The target, a DUF1877 family protein from Herbaspirillum huttiense: MKDHEIPEGEIIESLKLEKSWEALHFLLSASTSEGEDAAQFLLSGKILEDVSEHVAIQQADAVSAFKIILENTSDVELAARFDPAKMDAAQIYPGNWNARGFSYLEEYLGPLRLFIGLHANKGNGILVVIA

The starting design, an 84-residue minibinder: QLPLRFPVMMAFKADTEIKVKSVRPIIKENDDGTISLYLRVRMLVNGRPRQKEFFLGEYPKSEFDAVKASAGPNARVEDADDDN

In silico complex, binder last:
């Protein structure tokens, strides 16, 4: 039996965040004064409990709400929130943050904004796996 | 303390039923003295079996034990030619 992927129309496309995911989550969620669940996107949603890794389903409405968060939070605002000492104190993966760390995060912000925007506009959901 | 983690997001059409069956790190040993790490996600999509593999990185074979330890007990080691 082959273990190869069998691509089908129901699973449209994917995005890898690599080591940026927890830092992006930290920065995006830190400024929501109202405690909005939409900013918690990467760690929220319908969590599947029967696997050891984090697996969550985010339906179209959550994707649309996260699009709004991303549109309202500029790269300049996120750069201002970036604080290596605070992030290391909070044990943000992968650790050992320094002044150059934000440029690494910027490599993923553009793709993240495009991915979320595209799929929110199409009314798509997103399966989030952190493993 | 920090996980060796690579989040992957997969977009799906509205009204798609997804049930994730397994998430498994896969280590493939390459002929050139490196190893490749993948994340294999097996699921039912509208009741039909589907699999996606996501490349996570390539490492020298000297790092095999560290990569396998970080991937966890559910990781599978496979031959890069064919895992069947």
């Amino acid at each position: 039996m082959k273990d190869h992927e069998i691509p089908e129309g129901e699973i449209i496309e994917s995005l890898k965040l690599e080591k940026s995911w927890e830092a992006l989550h930290f920065l995006l969620s830190a400024s929501t004064s109202e405690g909005e669940d939409a900013a918690q996107f990467l760690l929220s949603g319908k969590i599947l409990e029967d696997v050891s890794e984090h697996v969550a389903i985010q339906q179209a409405d959550a994707v649309s709400a996260f699009k709004i968060i991303l549109e309202n939070t500029s790269d300049v605002e996120l750069a201002a929130r970036f604080d290596p000492a605070k992030m290391d104190a909070a044990q943000i993966y992968p650790g050992n943050w320094n002044a150059r760390g934000f440029s690494y995060l910027e490599e993923y912000l553009g793709p993240l904004r495009l991915f979320i925007g595209l799929h929110a506009n199409k009314g798509n959901g997103i399966l989030v796996v952190i493993a | 303390q920090l996980p060796l983690r690579f989040p992957v997001m997969m977009a799906f059409k509205a009204d798609t039923e997804i049930k994730v069956k397994s998430v498994r790190p896969i280590i493939k040993e390459n002929d050139d003295g490196t190893i490749s790490l993948y994340l294999r996600v097996r699921m039912l999509v509208n009741g039909r079996p589907r699999q996606k593999e996501f490349f996570l990185g390539e490492y020298p074979k000297s790092e095999f034990d560290a990569v396998k330890a970080s991937a966890g007990p559910n990781a599978r080691v496979e031959d890069a030619d064919d895992d069947n």

The binder's first strand, Phe6 to Phe12, lay between two target strands, pairing its backbone with Ile12 to Leu17 on one side and Gly125 to Ala131 on the other. Its side chains met a largely hydrophobic site that included target Leu15, Phe115, Ile126 and Leu127. The binder's second strand reached target Leu48, Glu53 and Val55, and its fourth reached target Ser14 and Lys16. All structures here were computed, and every binding outcome is a prediction drawn from them, not a measurement.

## Step 1: Positions 5, 10 and 20

Arg5Ile + Met10Glu + Val20Met likely disfavored complex formation, and strongly. Binder Met10 had rested against target Ile11 and Leu127. The variant adopted a different pose, with its Glu10 backbone paired to target Leu15 and Leu17. The cost of burying a charge may have driven the rearrangement, though the edits were not separated.

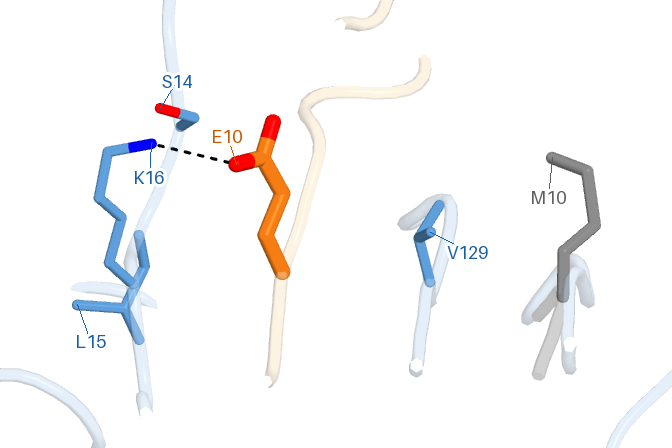
Met10Glu with the old binder laid onto the new pose, showing the old side chain in gray, the new in orange, and target Ser14, Leu15, Lys16 and Val129 in blue. Here and below, any dashes link polar atoms that lie close in one sampled model; a bond that most other predictions lack is treated as absent in the text.

## Step 2: Position 20

Val20Ile in the binder was expected to lower affinity relative to the start, still the working design. Isoleucine kept target Leu48 and Leu127 but traded Val55 for Ile57, while binder Val23 lost target Val129. One extra carbon apparently disturbed a close hydrophobic fit.

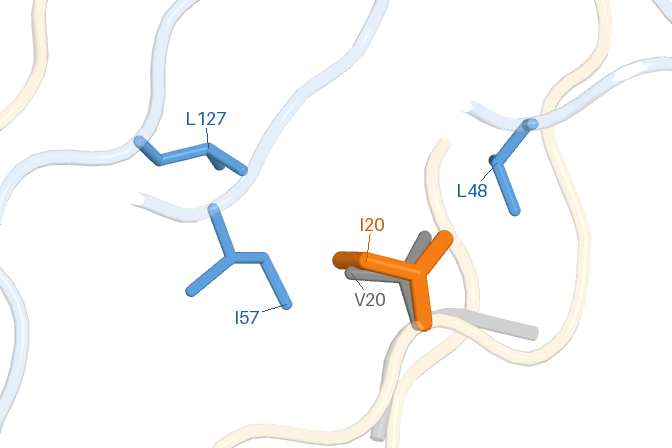
Val20Ile beside target Leu48, Ile57 and Leu127, with the old binder laid onto the new pose.

## Step 3: Positions 6, 9, 10 and 11

Given Phe6Lys + Met9Phe + Met10Trp + Ala11Thr, predicted binding was greatly diminished. Binder Met9 had nestled among target Leu15, Leu17, Phe115, Ile126 and Val128, and binder Ala11 against target Phe115 and His119. The variant could not be placed reliably, perhaps because bulkier side chains overfilled the site.

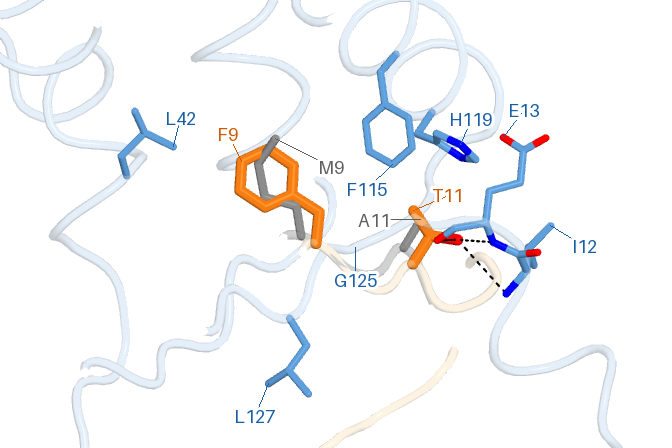
Met9Phe and Ala11Thr, with target residues including Leu42, Phe115 and His119.

## Step 4: Position 25

Benchmarked against the working design, Pro25Tyr ranked higher for predicted binding and was carried forward. Proline had made no stable target contact, whereas tyrosine lay against the target's terminal Ala131 and hydrogen-bonded to its backbone. That contact may explain the gain, as may removing a proline from the second strand.

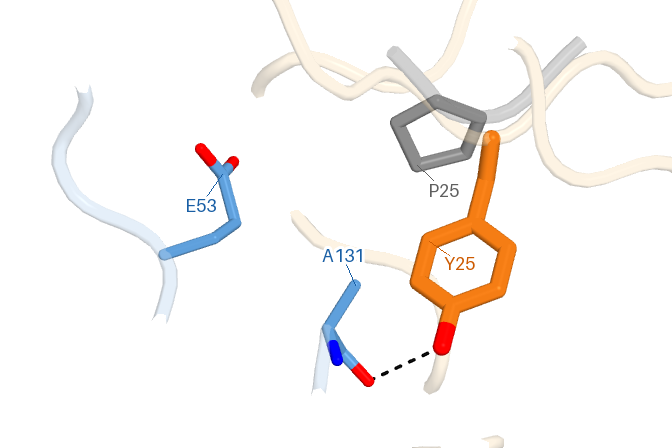
Pro25Tyr beside target Glu53 and Ala131.

## Step 5: Positions 12, 20, 54 and 84

Given Phe12Ser + Val20Met + Phe54Arg + Asn84Gln, the variant was expected to fall far short of the working design in binding. Binder Phe12 had covered target Ile57 and Gly125 to Leu127, a surface that small, polar serine would cover poorly. With no dependable pose and several edits, the cause remained uncertain.

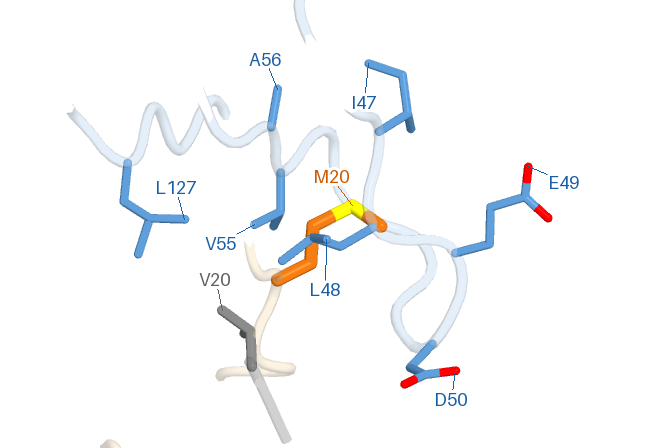
Val20Met near target Leu48, Val55 and Leu127, with the variant laid onto the earlier design's pose.

## Step 6: Positions 14, 54 and 83

Ala14Leu + Phe54Arg + Asp83Ala likely disfavored complex formation by a wide margin. Binder Phe54 had leaned on target Ser14 and Lys16; arginine hydrogen-bonded to the serine but lost the lysine. A ring can lie along lysine's hydrocarbon stem, whereas another positive charge may be repelled. The other two positions had little or no target contact, though their edits could have contributed.

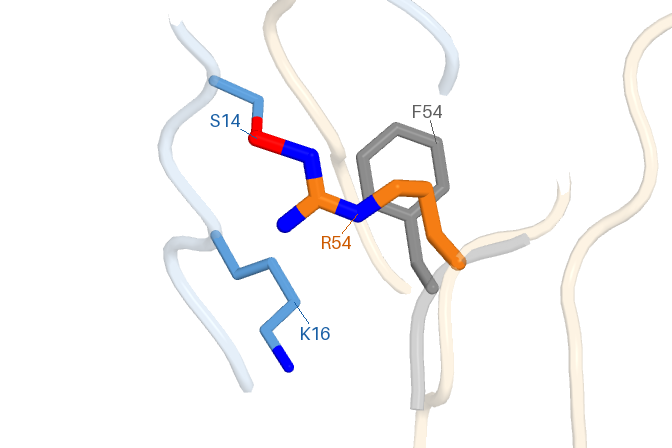
Phe54Arg beside target Ser14 and Lys16.

## Step 7: Position 2

Leu2Ile in the binder was expected to leave affinity essentially intact, and was not kept. Leucine had touched target Tyr93 and Pro94, while isoleucine made no lasting contact, suggesting that this packing contributed little.

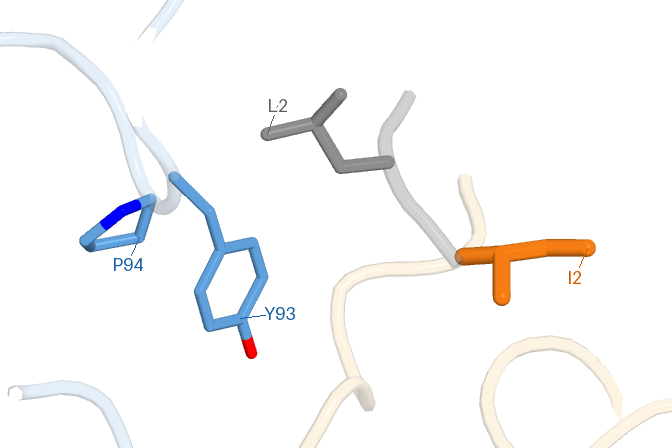
Leu2Ile with target Tyr93 and Pro94.

## Step 8: Positions 2, 10 and 53

Given Leu2Met + Met10Gln + Glu53Lys, modelled binding was sharply diminished. Binder Gln10 kept its backbone pairing with target Leu127 and hydrogen-bonded to the backbone of target Glu13, but no longer packed against the leucine. A polar amide probably suited this hydrophobic spot poorly. Binder Met2 and Lys53 made no steady target contact, and their share of the loss was unresolved.

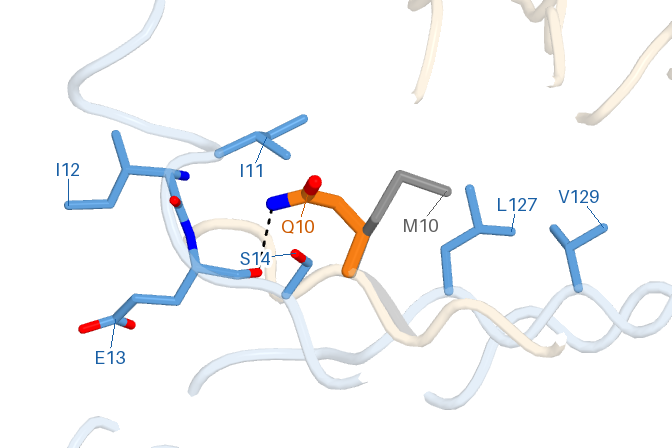
Met10Gln, with target residues including Ile11, Glu13 and Leu127.

## Step 9: Positions 3, 12 and 84

Against the working design, Pro3Ile + Phe12Lys + Asn84Asp ranked far lower for predicted binding. The pose shifted, and binder Lys12 held its backbone bond to target Gly125 but lost the ring's contacts with target Ile57, Ile126 and Leu127. The other two positions had only grazed the target, making the missing ring the likeliest cause.

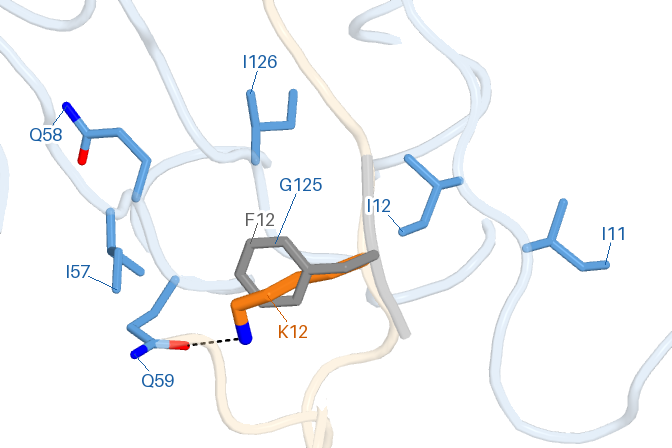
Phe12Lys, with target residues including Ile57, Gly125 and Ile126.

## Step 10: Positions 7, 25 and 50

Given Pro7Ala + Tyr25Leu + Arg50Met, the variant was expected to surpass the working design in binding, and replaced it. Binder Ala7 stayed against target Trp21 and formed backbone hydrogen bonds with target Leu17 and Glu18. Unlike proline, alanine has a backbone NH to donate, which may have improved strand pairing.

Binder Leu25 still touched target Ala131, without tyrosine's hydrogen bond. Binder Met50 met target Ile11, giving up arginine's contacts with target Ile6 and Pro7 and its salt bridge to Glu10. No single edit could be credited.

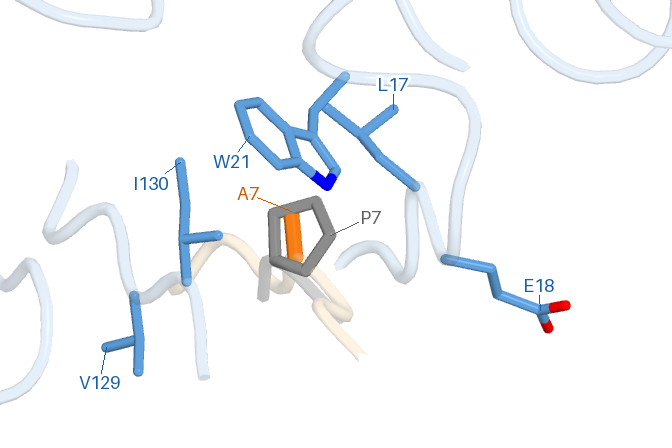
Pro7Ala, with target residues including Leu17, Glu18 and Trp21.

## Step 11: Positions 3, 9, 11 and 46

Pro3Phe + Met9Gly + Ala11Leu + Asn46Tyr likely disfavored complex formation severely. No reliable pose emerged. Glycine would vacate the hydrophobic pocket that binder Met9 had filled, and leucine might crowd target Phe115 and His119 where alanine had fitted. Either could have unseated the strand.

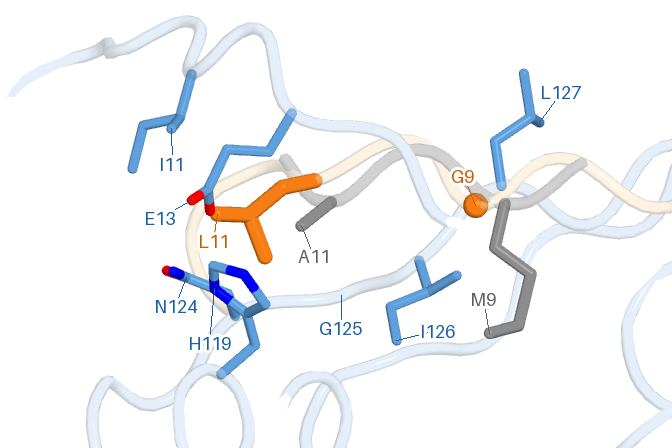
Met9Gly and Ala11Leu, with target residues including His119, Ile126 and Leu127.

## Step 12: Position 50

Met50Arg in the binder was expected to leave affinity about the same, and methionine stayed. Arginine gave up target Ile11 and only brushed target Ile6. This reversal suggested that the gain in step 10 had come from binder position 7, position 25 or both.

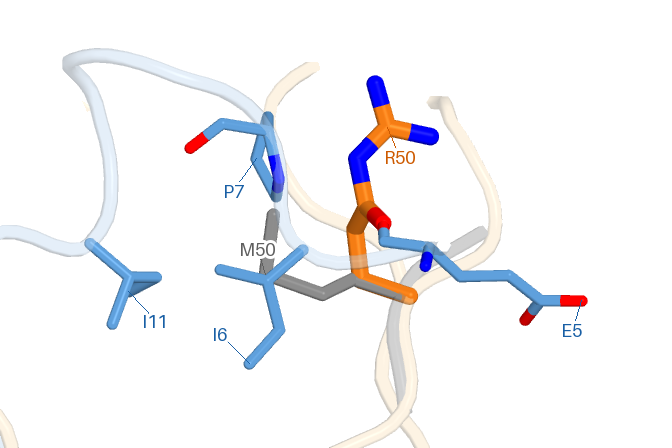
Met50Arg with target Glu5, Ile6, Pro7 and Ile11.

## Step 13: Positions 14, 20, 23 and 55

Given Ala14Leu + Val20Met + Val23Glu + Phe55His, predicted binding was much diminished. Binder Met20 lost target Leu127, and binder Glu23 made only glancing contacts where valine had sat against target Glu53 and Val129. Poorer packing and repulsion between the glutamates were both plausible. Binder positions 14 and 55 kept their earlier contacts.

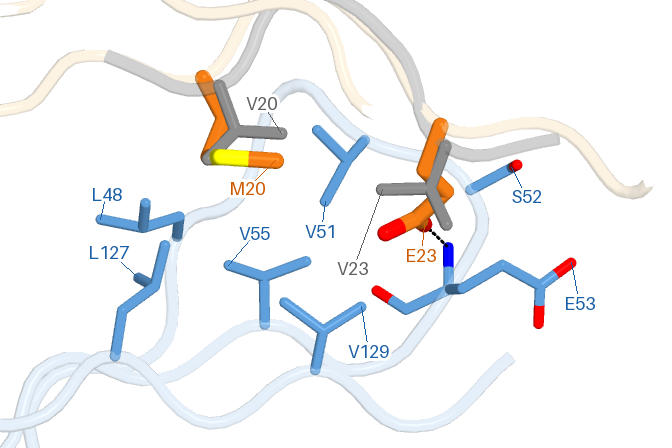
Val23Glu and Val20Met, with target residues including Glu53, Val55, Leu127 and Val129.

## Step 14: Positions 2, 25, 50 and 61

Benchmarked against the working design, Leu2Ile + Leu25Lys + Met50Arg + Lys61Arg ranked higher for predicted binding, and all four edits were carried forward. Binder Ile2 met target Tyr93, and binder Val8 regained packing with target Val129. Binder Lys25 and Arg50 merely skimmed target Ala131 and Glu8, respectively, and binder Arg61 had no stable partner on the target. Leu2Ile and Met50Arg had each been neutral alone, and the contacts did not clearly explain the gain.

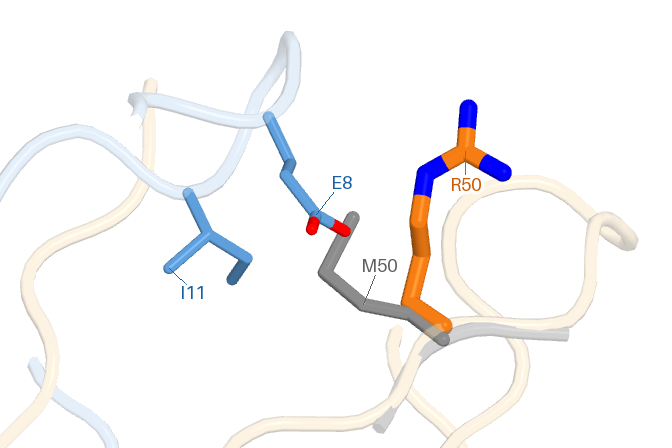
Met50Arg with target Glu8 and Ile11.

## Step 15: Positions 23, 25, 38 and 51

Given Val23Tyr + Lys25Ile + Tyr38Glu + Gln51Met, the variant was expected to bind far less well than the working design. Binder Tyr23 kept target Glu53 and reached Val55 and Ala131, but both it and binder Val8 lost packing with target Val129. The ring may have been too large. The other edits made little or no target contact, though they might have affected the binder's fold.

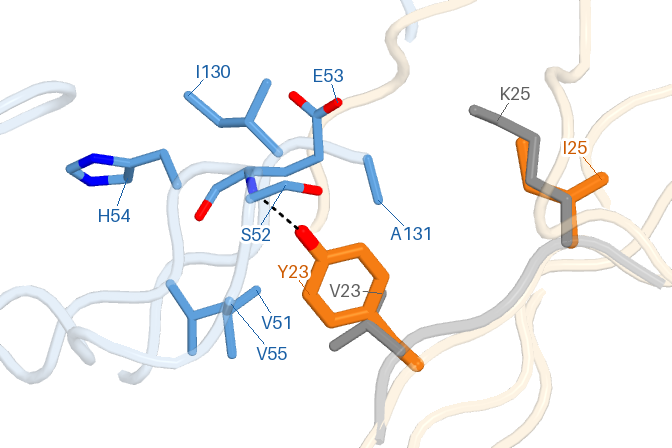
Val23Tyr and Lys25Ile, with target residues including Glu53, Val55 and Ala131.

## Step 16: Positions 22, 30, 46 and 48

Ser22Phe + Asn30Ala + Asn46Ile + Arg48Ser likely left complex formation largely unaffected, and was not kept. Binder Asn46's hydrogen bond to target Glu10 disappeared, as did binder Phe12's contact with target Ile57. These were either dispensable or offset by new packing of binder Val20 on target Val51 and binder Met43 on target Ile11.

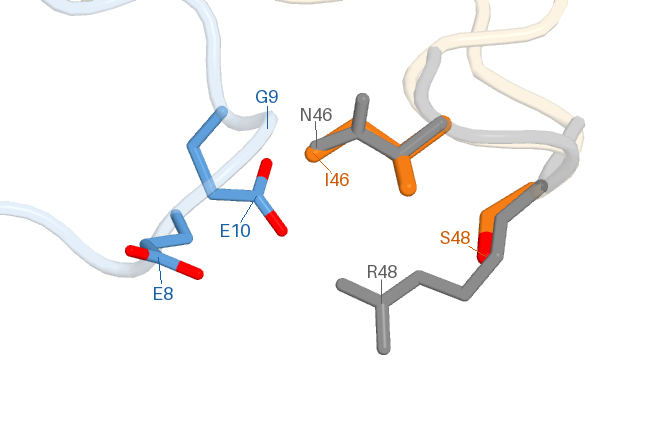
Asn46Ile and Arg48Ser with target Glu8, Gly9 and Glu10.

## Step 17: Position 2

Ile2Val in the binder was expected to preserve affinity, and isoleucine stayed. Both side chains rested against target Tyr93, so the smaller one apparently sufficed.

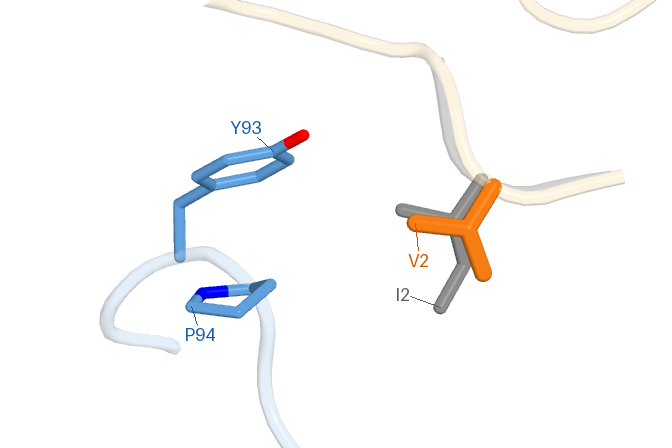
Ile2Val with target Tyr93 and Pro94.

## Step 18: Positions 18, 54 and 55

Given Ile18Ala + Phe54Arg + Phe55Val, computed binding was greatly diminished. As in step 6, binder Arg54 hydrogen-bonded to target Ser14 and lost target Lys16. Binder Val55 retained the backbone bond to that lysine, and position 18 remained marginal to the interface. The repetition cast suspicion on arginine, although shrinking two hydrophobic residues could also have loosened the binder's core.

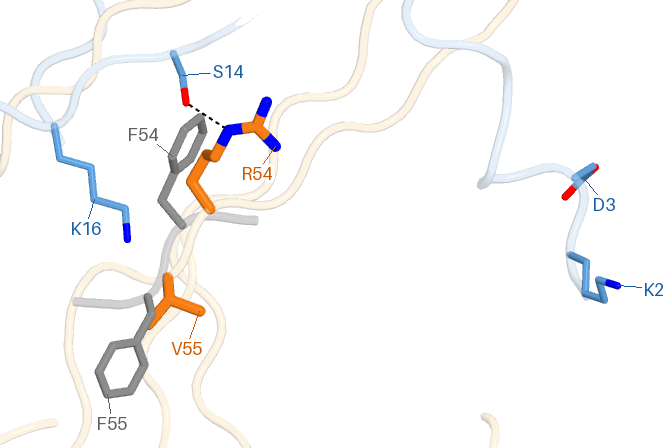
Phe54Arg and Phe55Val with target Lys2, Asp3, Ser14 and Lys16.

## Step 19: Position 5

Compared with the working design, Arg5Val ranked about equally for predicted binding and was not adopted. Valine kept the packing and backbone hydrogen bonds with target Trp21 and Tyr93, and added contact with target Ala131. Arginine's charge therefore seemed unnecessary in this loop.

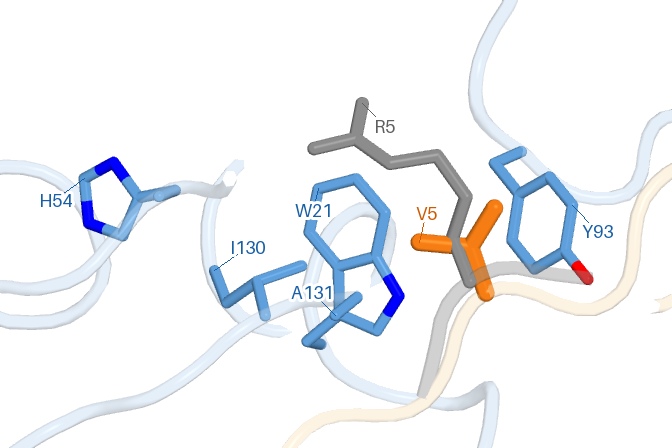
Arg5Val, with target residues including Trp21, Tyr93 and Ala131.

## The best design and what the target wants

The best design came from step 14 and was predicted to bind far better than the start, from which it differed by Leu2Ile + Pro7Ala + Pro25Lys + Lys61Arg.

Its sequence: QIPLRFAVMMAFKADTEIKVKSVRKIIKENDDGTISLYLRVRMLVNGRPRQKEFFLGEYPRSEFDAVKASAGPNARVEDADDDN

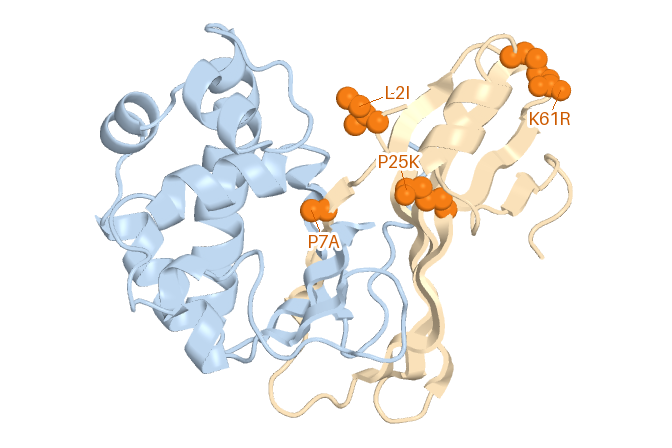
The whole final complex, with the target pale blue, the binder pale orange and side chains that differ from the start as orange spheres.

The predictions favored a binder strand paired with the target along both edges and anchored by hydrophobic side chains. On one face, binder Met9 filled the pocket around target Leu15 and Phe115, and small Ala11 fitted against target His119. On the other, binder Met10 and Phe12 covered target Ile11, Ile57 and Leu127. Every variant that changed these anchors, in size or polarity, fared far worse, although each carried other edits too.

Beside that strand, the predictions favored compact valines at binder positions 20 and 23, with even isoleucine disfavored at 20. They also favored Phe54 against target Lys16, where arginine appeared only in much poorer variants. Replacing strand prolines accompanied gains, alone at binder position 25 and in combination at 7, while positions 2, 5 and 50 tolerated substitution. Overall, the predictions favored available backbone hydrogen bonds and closely fitted nonpolar packing, and argued against added charge or bulk at the hydrophobic anchors.